# An antibody Fv against a Salegentibacter YybH family protein

The starting design is an antibody Fv modelled against a YybH family protein from Salegentibacter.

Target: MKNSISLLMFILLISLSVHSQTAPANSANVEDVIHERTQMMVQKINDGDHKSFASFFAEDATMKLTGTEAFTGREAIAEAHRPMTENGMQIEIESDEIFYNEDFVTETGSYKIFTADGEQVDYGDFMTLWKNIDGNWQIYRDVISSSGK

Starting design: VH: DVQLQESGPSLVKPSQTLSLTCSVTGDSITNGGWSWIRKFPGNRLEYMGYVNTDGDPVYNPSLKSRISITRDTSKNQYYLDLNSVTTEDTATYYCANFQGEYWGQGTLVTVSA VL: DIVLTQSPATLSVTPGNSVSLSCRASQSVLFWLHWYQQKSHESPRLLIKYASIRVSGIPSRFSGSGSGTDFTLSINSVETEDFGMYFCQQIRGPGNTFGGGTKLEIK

Here is the predicted structure of the unmutated complex.
């Protein structure tokens, strides 16, 4: 069991900050929500649950990985991650910037992927577009740029 | 030590079903995925499919209409059934864990009238 | 379907020299590529997993590199025990295909 997520919980302003989009102080609340959702999503892969990982994506989301065709929809995104969960891969995410505008958030950051034995197999950067859908922040577009081997 | 061993017939007639068993010792088959691979005359390898940790099979699309991969966790075994075989199915059949770290010794199956 | 093309089909080398074997994928497999050795009458032996990670017990003269569509297995100072067939395998998605192989033989 891995406890690395507990180090990234900064503030418990969970899931309820949907209604105050125009107030300047509310952008910090959205940042905390997005960081929390990013860590929860990564934990699903790290726990071996690629289907729950995909539930963080909108039904019509796309995910683009370096050198591949885009994956469209939750089923395709889940299946794209099946090799990771079946091989016990572990993801570490470091969020960098959050850009918030009403119903959209752009999150940038970096990632690393390790084998179950702790050997790094990939790293790179991401840009994730979150969309507020019926009060829930879901990933609408995700672009992953591998810098690894 | 994890060990895999294939068992089953060495000769099968055309149109019949080829049925093989892989017996696994040294680990529980619930701890990972388990594959069937075959090598044709001429040294070409073909990945046939696997059963994942949840017991769900994943098949090579070229075989999907006639292949079945199943497991029995109480016997720590998994199985290959290949329906409607022809002489083109003559090959050495291997079982292996999904990661490719452990392989059986292989069993030659000849499809001949 | 993801096709893996290995080249050359046959590689003749004098023991002590170094070689590189190529595996090219028809679409990206990211780091999801394994390398195997198979000698006559033996089962395949996993050498390199996830493009570049040498399996425990594999001699350090074997190394893997590349990502995406272009992968290389390198053998520095080939020994007589290294002769045989070499296969790459992609494990990114359904199908889990193998390349056609490279035969490494004594020159």
């Amino acid at each position: 069991m891995k406890n690395s997520i507990s180090l990234l919980m900064f503030i418990l302003l969970i899931s309820l900050s949907v209604h105050s989009q125009t107030a300047p102080a509310n952008s910090a609340n959205v940042e905390d929500v997005i960081h929390e959702r990013t860590q929860m999503m990564v934990q699903k892969i790290n726990d071996g649950d690629h289907k729950s990982f995909a539930s963080f994506f909108a039904e019509d989301a796309t995910m683009k990985l370096t050198g591949t065709e885009a994956f469209t929809g939750r089923e395709a995104i889940a299946e794209a991650h099946r090799p990771m969960t079946e091989n016990g891969m572990q993801i570490e995410i470091e969020s960098d910037e959050i850009f918030y505008n009403e119903d959209f958030v752009t999150e940038t950051g970096s990632y690393k992927i390790f084998t179950a034995d702790g050997e790094q197999v990939d790293y790179g950067d991401f840009m994730t577009l979150w969309k507020n859908i019926d009060g829930n922040w879901q990933i609408y577009r995700d672009v992953i740029s591998s810098s690894g081997k | 030590d994890v060990q895999l061993q294939e068992s089953g017939p060495s000769l099968v007639k055309p149109s019949q079903t080829l049925s093989l068993t892989c017996s696994v010792t040294g680990d529980s088959i619930t701890n990972g995925g388990w594959s069937w691979i075959r090598k044709f005359p001429g040294n070409r390898l073909e990945y046939m499919g696997y059963v994942n940790t949840d017991g769900d099979p994943v098949y090579n699309p070229s075989l999907k209409s006639r292949i079945s991969i199943t497991r029995d966790t109480s016997k720590n075994q998994y199985y290959l059934d290949l329906n409607s075989v022809t002489t083109e199915d003559t090959a050495t059949y291997y079982c292996a864990n999904f990661q490719g770290e452990y392989w059986g010794q292989g069993t030659l199956v000849t499809v001949s009238a | 379907d993801i096709v893996l093309t290995q080249s050359p089909a046959t590689l003749s080398v004098t023991p002590g020299n170094s070689v590189s074997l190529s595996c090219r994928a028809s679409q990206s497999v990211l780091f999801w590529l394994h390398w195997y050795q198979q000698k006559s009458h033996e089962s395949p032996r996993l050498l390199i997993k996830y493009a570049s990670i040498r399996v425990s017990g594999i001699p350090s003269r074997f190394s893997g590199s590349g990502s995406g569509t272009d992968f290389t297995l390198s053998i520095n100072s080939v020994e007589t025990e290294d002769f045989g067939m070499y296969f790459c395998q992609q494990i990114r998605g359904p199908g889990n295909t193998f390349g056609g192989g490279t035969k490494l033989e004594i020159k």

Binder residues are marked HC (heavy chain) or LC (light chain), and unmarked residues belong to the target. Numbering is sequential along each chain. All structures, and all gains or losses in binding, are computed rather than measured.

The light chain supplies most of the interface, setting the rings of LC Phe31, LC Trp32 and LC Tyr50 against the helix around Pro83 and the nearby surface around Val121. HC Tyr50 and HC Phe98 meet that helix at Glu86.

## HC Tyr50Trp and LC Gly93Ser

HC Tyr50 packs against Glu86 and hydrogen-bonds to it, while LC Gly93 has no lasting contact. The predicted effect on binding is favorable, and both swaps are carried forward.

HC Trp50 keeps the packing without the hydrogen bond. LC Ser93 grazes Arg82 and LC Pro94 settles against it, although LC Phe31 leaves Ile113. The Arg82 contacts may explain the gain, but neither swap is tested alone.

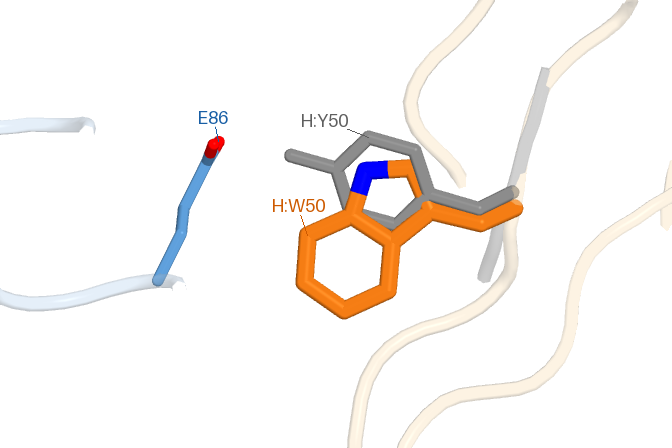
HC Tyr50Trp beside Glu86, with the old binder laid onto the new pose, the old side chain gray, the new orange and the target blue. Here and below, any dashes link polar atoms that lie close in one sampled model; a bond that most other predictions lack is treated as absent in the text.

## LC Ser28Ala, Ser52Lys and Arg92Phe

LC Ser28 brushes Gly67 and Thr68, LC Ser52 has no steady partner, and LC Arg92 makes a backbone hydrogen bond to Arg82. Against the best design so far, this mutant is predicted to be better and takes its place.

LC Phe92 lies against Phe71, Ala80 and Pro83, a nonpolar patch that plausibly suits a ring better than a charge. LC Lys52 hydrogen-bonds to the Lys149 backbone, LC Ala28 meets Thr68, and LC Phe31 regains Ile113. Together these apparently outweigh a lost salt bridge between LC Lys49 and Asp117.

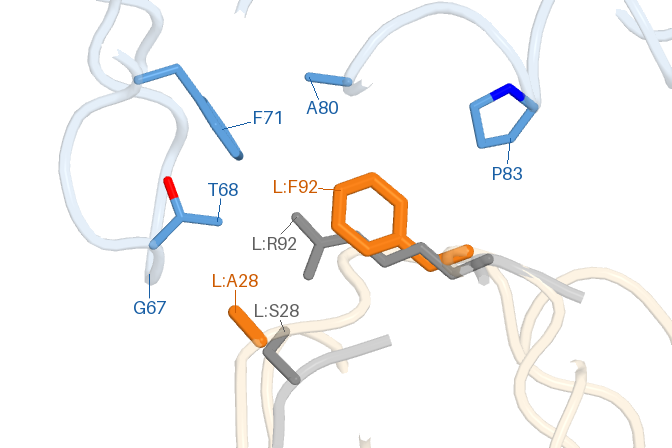
LC Arg92Phe and Ser28Ala with Gly67, Thr68, Phe71, Ala80 and Pro83.

## LC Ile91Glu and Phe92Pro

LC Ile91 lightly touches Pro83 and Asn87, and LC Phe92 covers the nonpolar patch. The computed outcome is a greatly destabilized complex.

LC Glu91 gains a hydrogen bond to Asn87, but LC Pro92 only skims Pro83, and packing on Glu86 and Arg82 is lost elsewhere. Proline removes the aromatic surface and may also distort the loop.

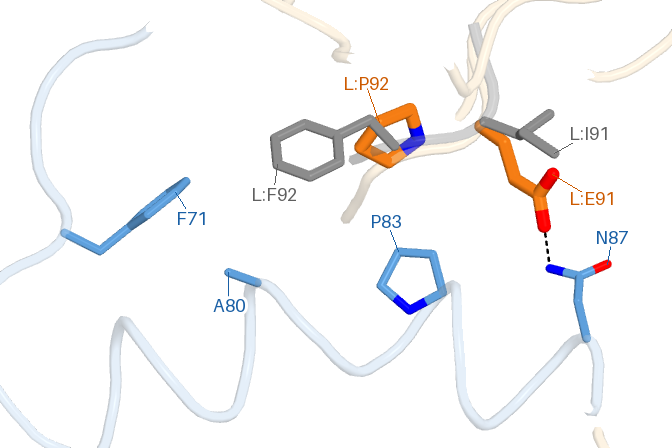
LC Phe92Pro and Ile91Glu with Phe71, Ala80, Pro83 and Asn87.

## LC Tyr50Ala and Phe92Leu

LC Tyr50 hydrogen-bonds to Asn87 and rests against it, Met89, Thr115 and Val121, while LC Phe92 occupies its patch. In this binder, the swaps sharply reduce predicted binding.

The mutant has no reliable pose from which to read contacts. Alanine can replace neither the ring nor the hydroxyl of tyrosine, which is probably part of the cost.

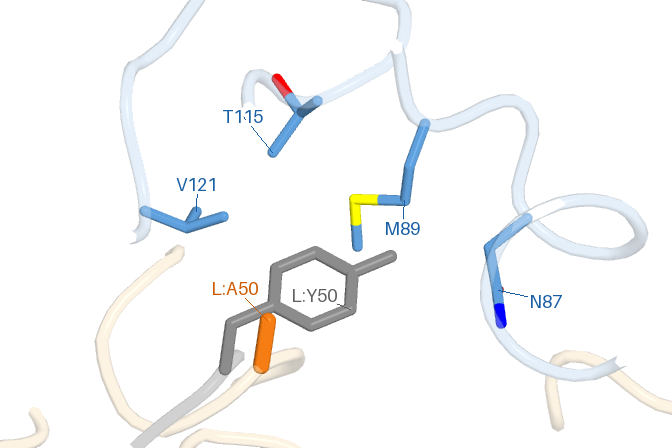
LC Tyr50Ala with Asn87, Met89, Thr115 and Val121.

## LC Ile91Val and Phe92Met

LC Ile91 grazes the helix, beside LC Phe92 on Phe71, Ala80 and Pro83. The modelled effect on binding is detrimental.

LC Val91 still brushes Pro83. LC Met92 trades the patch for a backbone hydrogen bond to Arg82, and LC Lys49 regains Asp117. A flexible nonpolar chain seems a poor substitute for the flat ring.

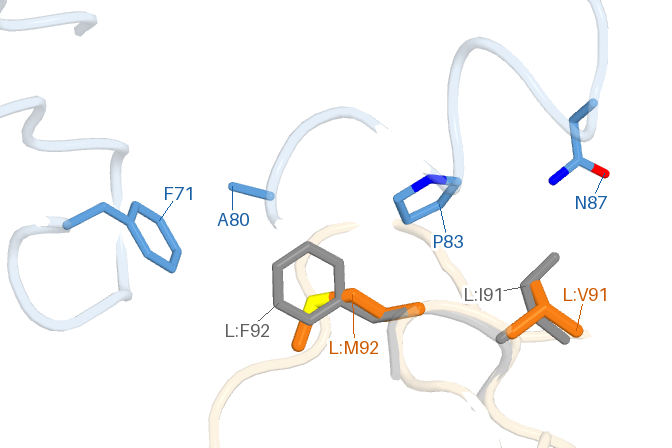
LC Phe92Met and Ile91Val with Phe71, Ala80, Pro83 and Asn87.

## LC Leu30Phe, Phe31Tyr and Trp32His

LC Leu30 contacts Thr68, and LC Phe31 contacts Ile113, Val121 and Asp122. LC Trp32 spans Pro83, Met84, Asn87 and Met89. This mutant is predicted to be far worse than the best design so far.

LC Phe30 adds Leu65 and LC Tyr31 keeps the old partners, but LC His32 retains only Pro83, and LC Ala28 leaves Thr68. Histidine is probably too small and polar to cover the methionines.

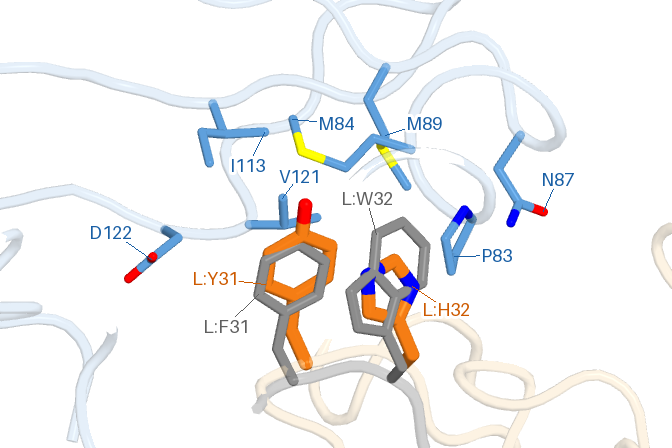
LC Phe31Tyr and Trp32His with Pro83, Met84, Asn87, Met89, Ile113, Val121 and Asp122.

## LC Ala28Leu, Leu30Ser, Lys49Arg and Phe92Arg

LC Ala28 and LC Leu30 share Thr68, LC Lys49 forms a salt bridge with Glu119, and LC Phe92 covers its patch. The swaps strongly destabilize the modelled complex.

LC Leu28 reaches Gly67 and Thr68, LC Ser30 disengages, and LC Arg49 switches to Asp117. LC Arg92 makes only glancing contacts. Lost nonpolar packing is a likely cause.

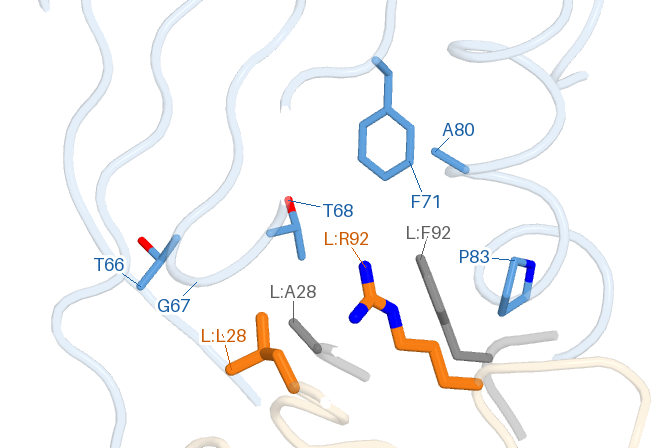
LC Phe92Arg and Ala28Leu with Thr66, Gly67, Thr68, Phe71, Ala80 and Pro83.

## LC Phe31Tyr, Trp32Asn and Phe92Trp

LC Phe31 lies on the target's strands, while LC Trp32 and LC Phe92 share Pro83. In this binder, the swaps are expected to reduce binding severely.

LC Tyr31 exchanges Ile113 for Met89, LC Trp92 holds only Phe71 and Ala80, and LC Lys52 loses its packing on Lys149. LC Asn32 scarcely reaches Pro83, again suggesting that the helix needs a broad ring.

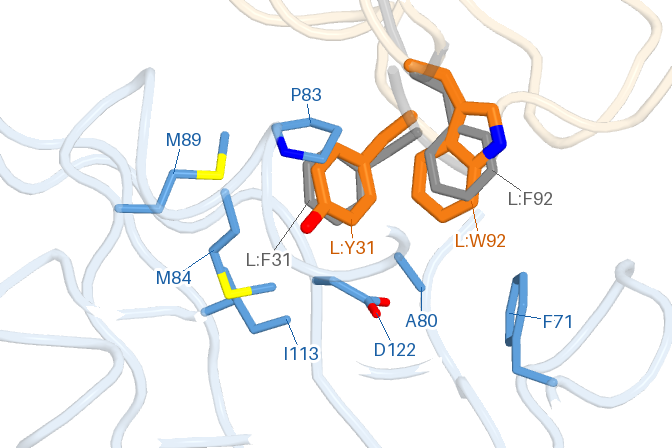
LC Phe31Tyr and Phe92Trp with Phe71, Ala80, Pro83, Met84, Met89, Ile113 and Asp122.

## LC Lys49His and Lys52Trp

LC Lys49 pairs with Glu119, and LC Lys52 hydrogen-bonds to the Lys149 backbone. The predicted effect on binding is highly detrimental.

LC His49 has no steady contact, while LC Trp52 leans on Val121 and Lys149. Added bulk apparently cannot repay the lost salt bridge and hydrogen bond.

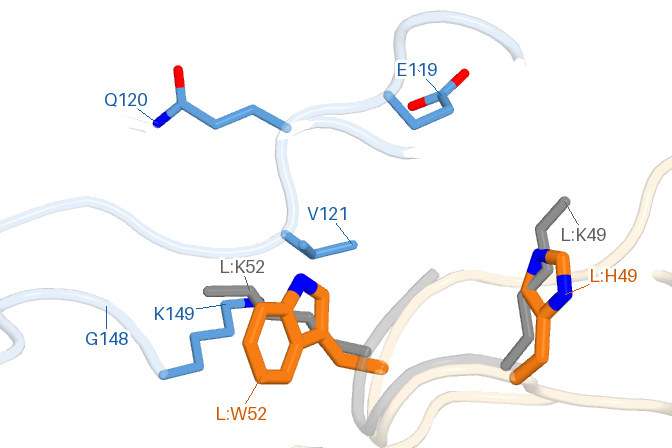
LC Lys52Trp and Lys49His with Glu119, Gln120, Val121, Gly148 and Lys149.

## LC Phe31Met, Trp32Gln, Lys52Trp and Ile91Leu

LC Phe31 and LC Trp32 cover strands and helix, LC Lys52 holds Lys149, and LC Ile91 skims Pro83 and Asn87. Compared with the best design so far, the mutant is computed to be much worse.

No dependable pose emerges. Removing the adjacent rings is a plausible cause, though it cannot be separated from the other swaps.

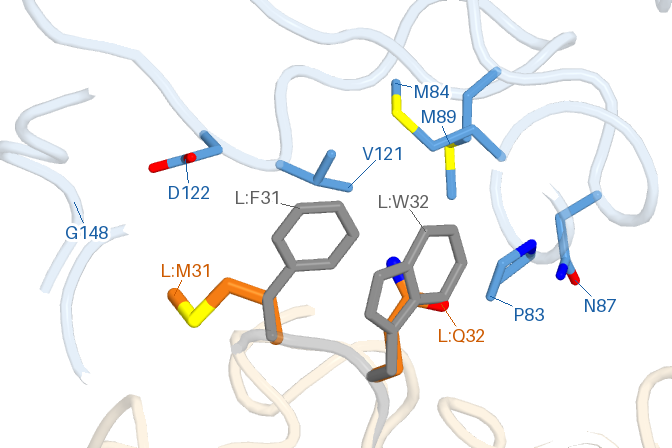
LC Trp32Gln and Phe31Met, laid onto the earlier design's pose, with Pro83, Met84, Asn87, Met89, Val121 and Asp122.

## LC Phe31Gln and Trp32Leu

LC Phe31 sits on Ile113, Val121 and Asp122, and LC Trp32 reaches from Pro83 to Met89. The predicted outcome is a much less stable complex.

The pose is again uncertain. Here the loss of these rings is enough by itself, probably because neither replacement offers a comparable flat surface.

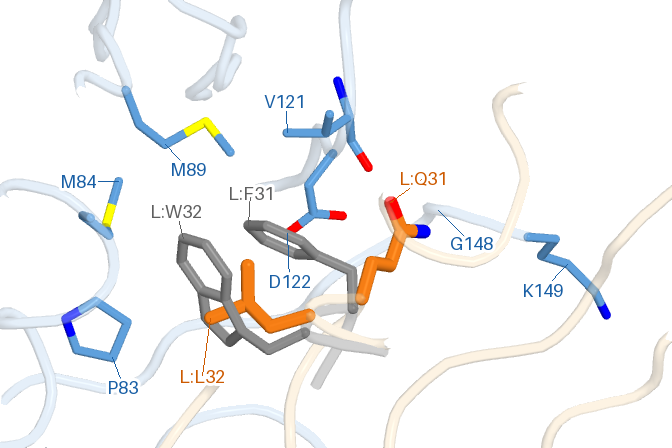
LC Phe31Gln and Trp32Leu, laid onto the earlier design's pose, with Pro83, Met84, Met89, Val121 and Asp122.

## LC Ile91Tyr and Phe92Leu

LC Ile91 touches the helix lightly, and LC Phe92 rests on its patch. In this binder, the pair greatly reduces modelled binding.

LC Tyr91 merely grazes Pro83, as LC Leu92 does Thr68. Neighboring contacts shift: LC Trp32 loses Asn87, while HC Gln99 gains a hydrogen bond to it. The rearrangement seemingly cannot offset the vacated patch.

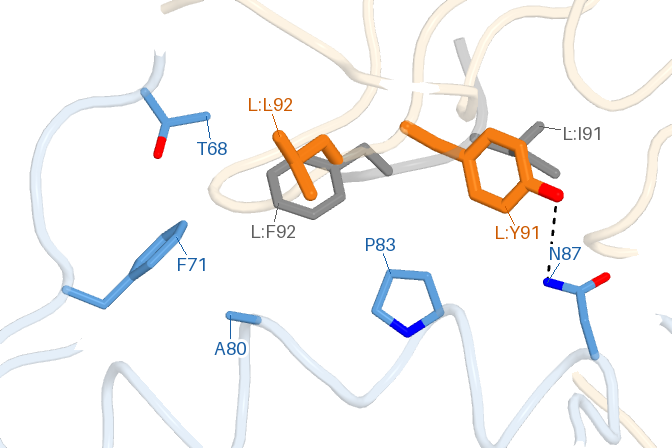
LC Phe92Leu and Ile91Tyr with Thr68, Phe71, Ala80, Pro83 and Asn87.

## HC Trp50Tyr, Asp56Glu and Phe98Tyr with LC Ile53Val

HC Trp50 and HC Phe98 both contact Glu86, HC Asp56 has no steady partner, and LC Ile53 meets Glu119. The predicted effect on binding is favorable, making this the best design so far.

HC Tyr98 adds packing and a hydrogen bond at Asn87, plausibly through its new hydroxyl. The restored HC Tyr50 keeps Glu86, LC Val53 keeps Glu119, and HC Glu56 brushes Lys51. Nearby, HC Asn52 hydrogen-bonds to Glu86 and HC Val58 meets Arg82. Fuller heavy-chain engagement may explain the gain, despite some lost light-chain packing on Thr68 and Arg82.

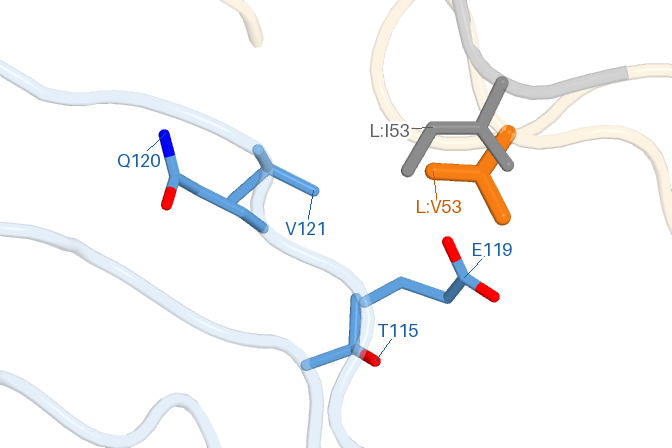
LC Ile53Val with Thr115, Glu119, Gln120 and Val121.

## HC Tyr98Phe with LC Lys52Ser and Phe92Arg

HC Tyr98 hydrogen-bonds to Asn87 and LC Lys52 to the Lys149 backbone, while LC Phe92 now rests on Leu65, Thr68 and Phe71. This mutant is predicted to fall far below the best design so far.

HC Phe98 keeps only Glu86, LC Ser52 loses contact, and LC Arg92 trades its packing for a hydrogen bond to the Thr66 backbone. These reversions suggest that the lost interactions matter as a group.

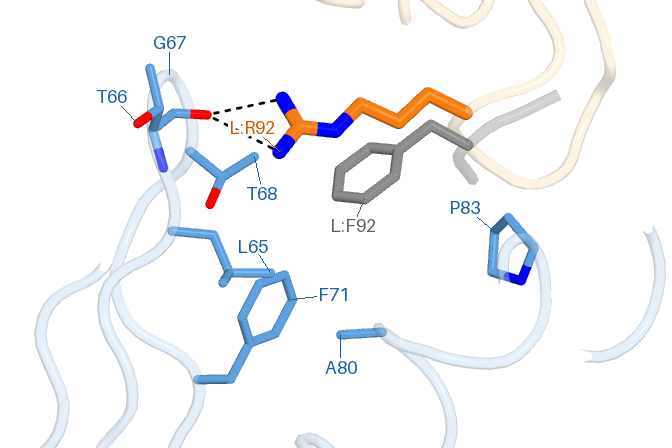
LC Phe92Arg with Leu65, Thr66, Gly67, Thr68, Phe71, Ala80 and Pro83.

## What the target wants

The best design overall carries HC Asp56Glu and Phe98Tyr, plus LC Ser28Ala, Ser52Lys, Ile53Val, Arg92Phe and Gly93Ser. It is predicted to be far better than the start, with a confidently modelled interface.

Final design: VH: DVQLQESGPSLVKPSQTLSLTCSVTGDSITNGGWSWIRKFPGNRLEYMGYVNTDGEPVYNPSLKSRISITRDTSKNQYYLDLNSVTTEDTATYYCANYQGEYWGQGTLVTVSA VL: DIVLTQSPATLSVTPGNSVSLSCRASQAVLFWLHWYQQKSHESPRLLIKYAKVRVSGIPSRFSGSGSGTDFTLSINSVETEDFGMYFCQQIFSPGNTFGGGTKLEIK

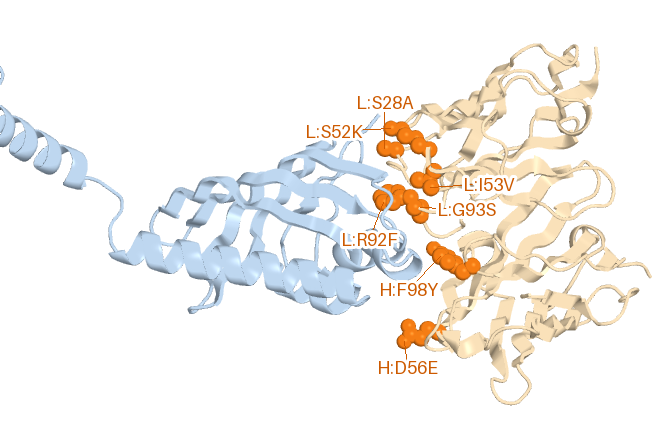
The final complex, with the target pale blue, the binder pale orange and side chains that differ from the start as orange spheres.

The predictions favor an aromatic core: LC Phe31 on the strands, LC Trp32 across Pro83 and the methionines, LC Tyr50 at Asn87, and LC Phe92 against Phe71. Around it they favor hydrogen-bond donors, namely HC Tyr98 for Asn87, HC Asn52 for Glu86 and LC Lys52 for the Lys149 backbone.

Because the swaps come in groups, each preference is an inference. With that caution, the predictions argue against shrinking the core rings, putting charged or nonaromatic residues at LC 92, or trading the lysines at LC 49 and LC 52 for rings.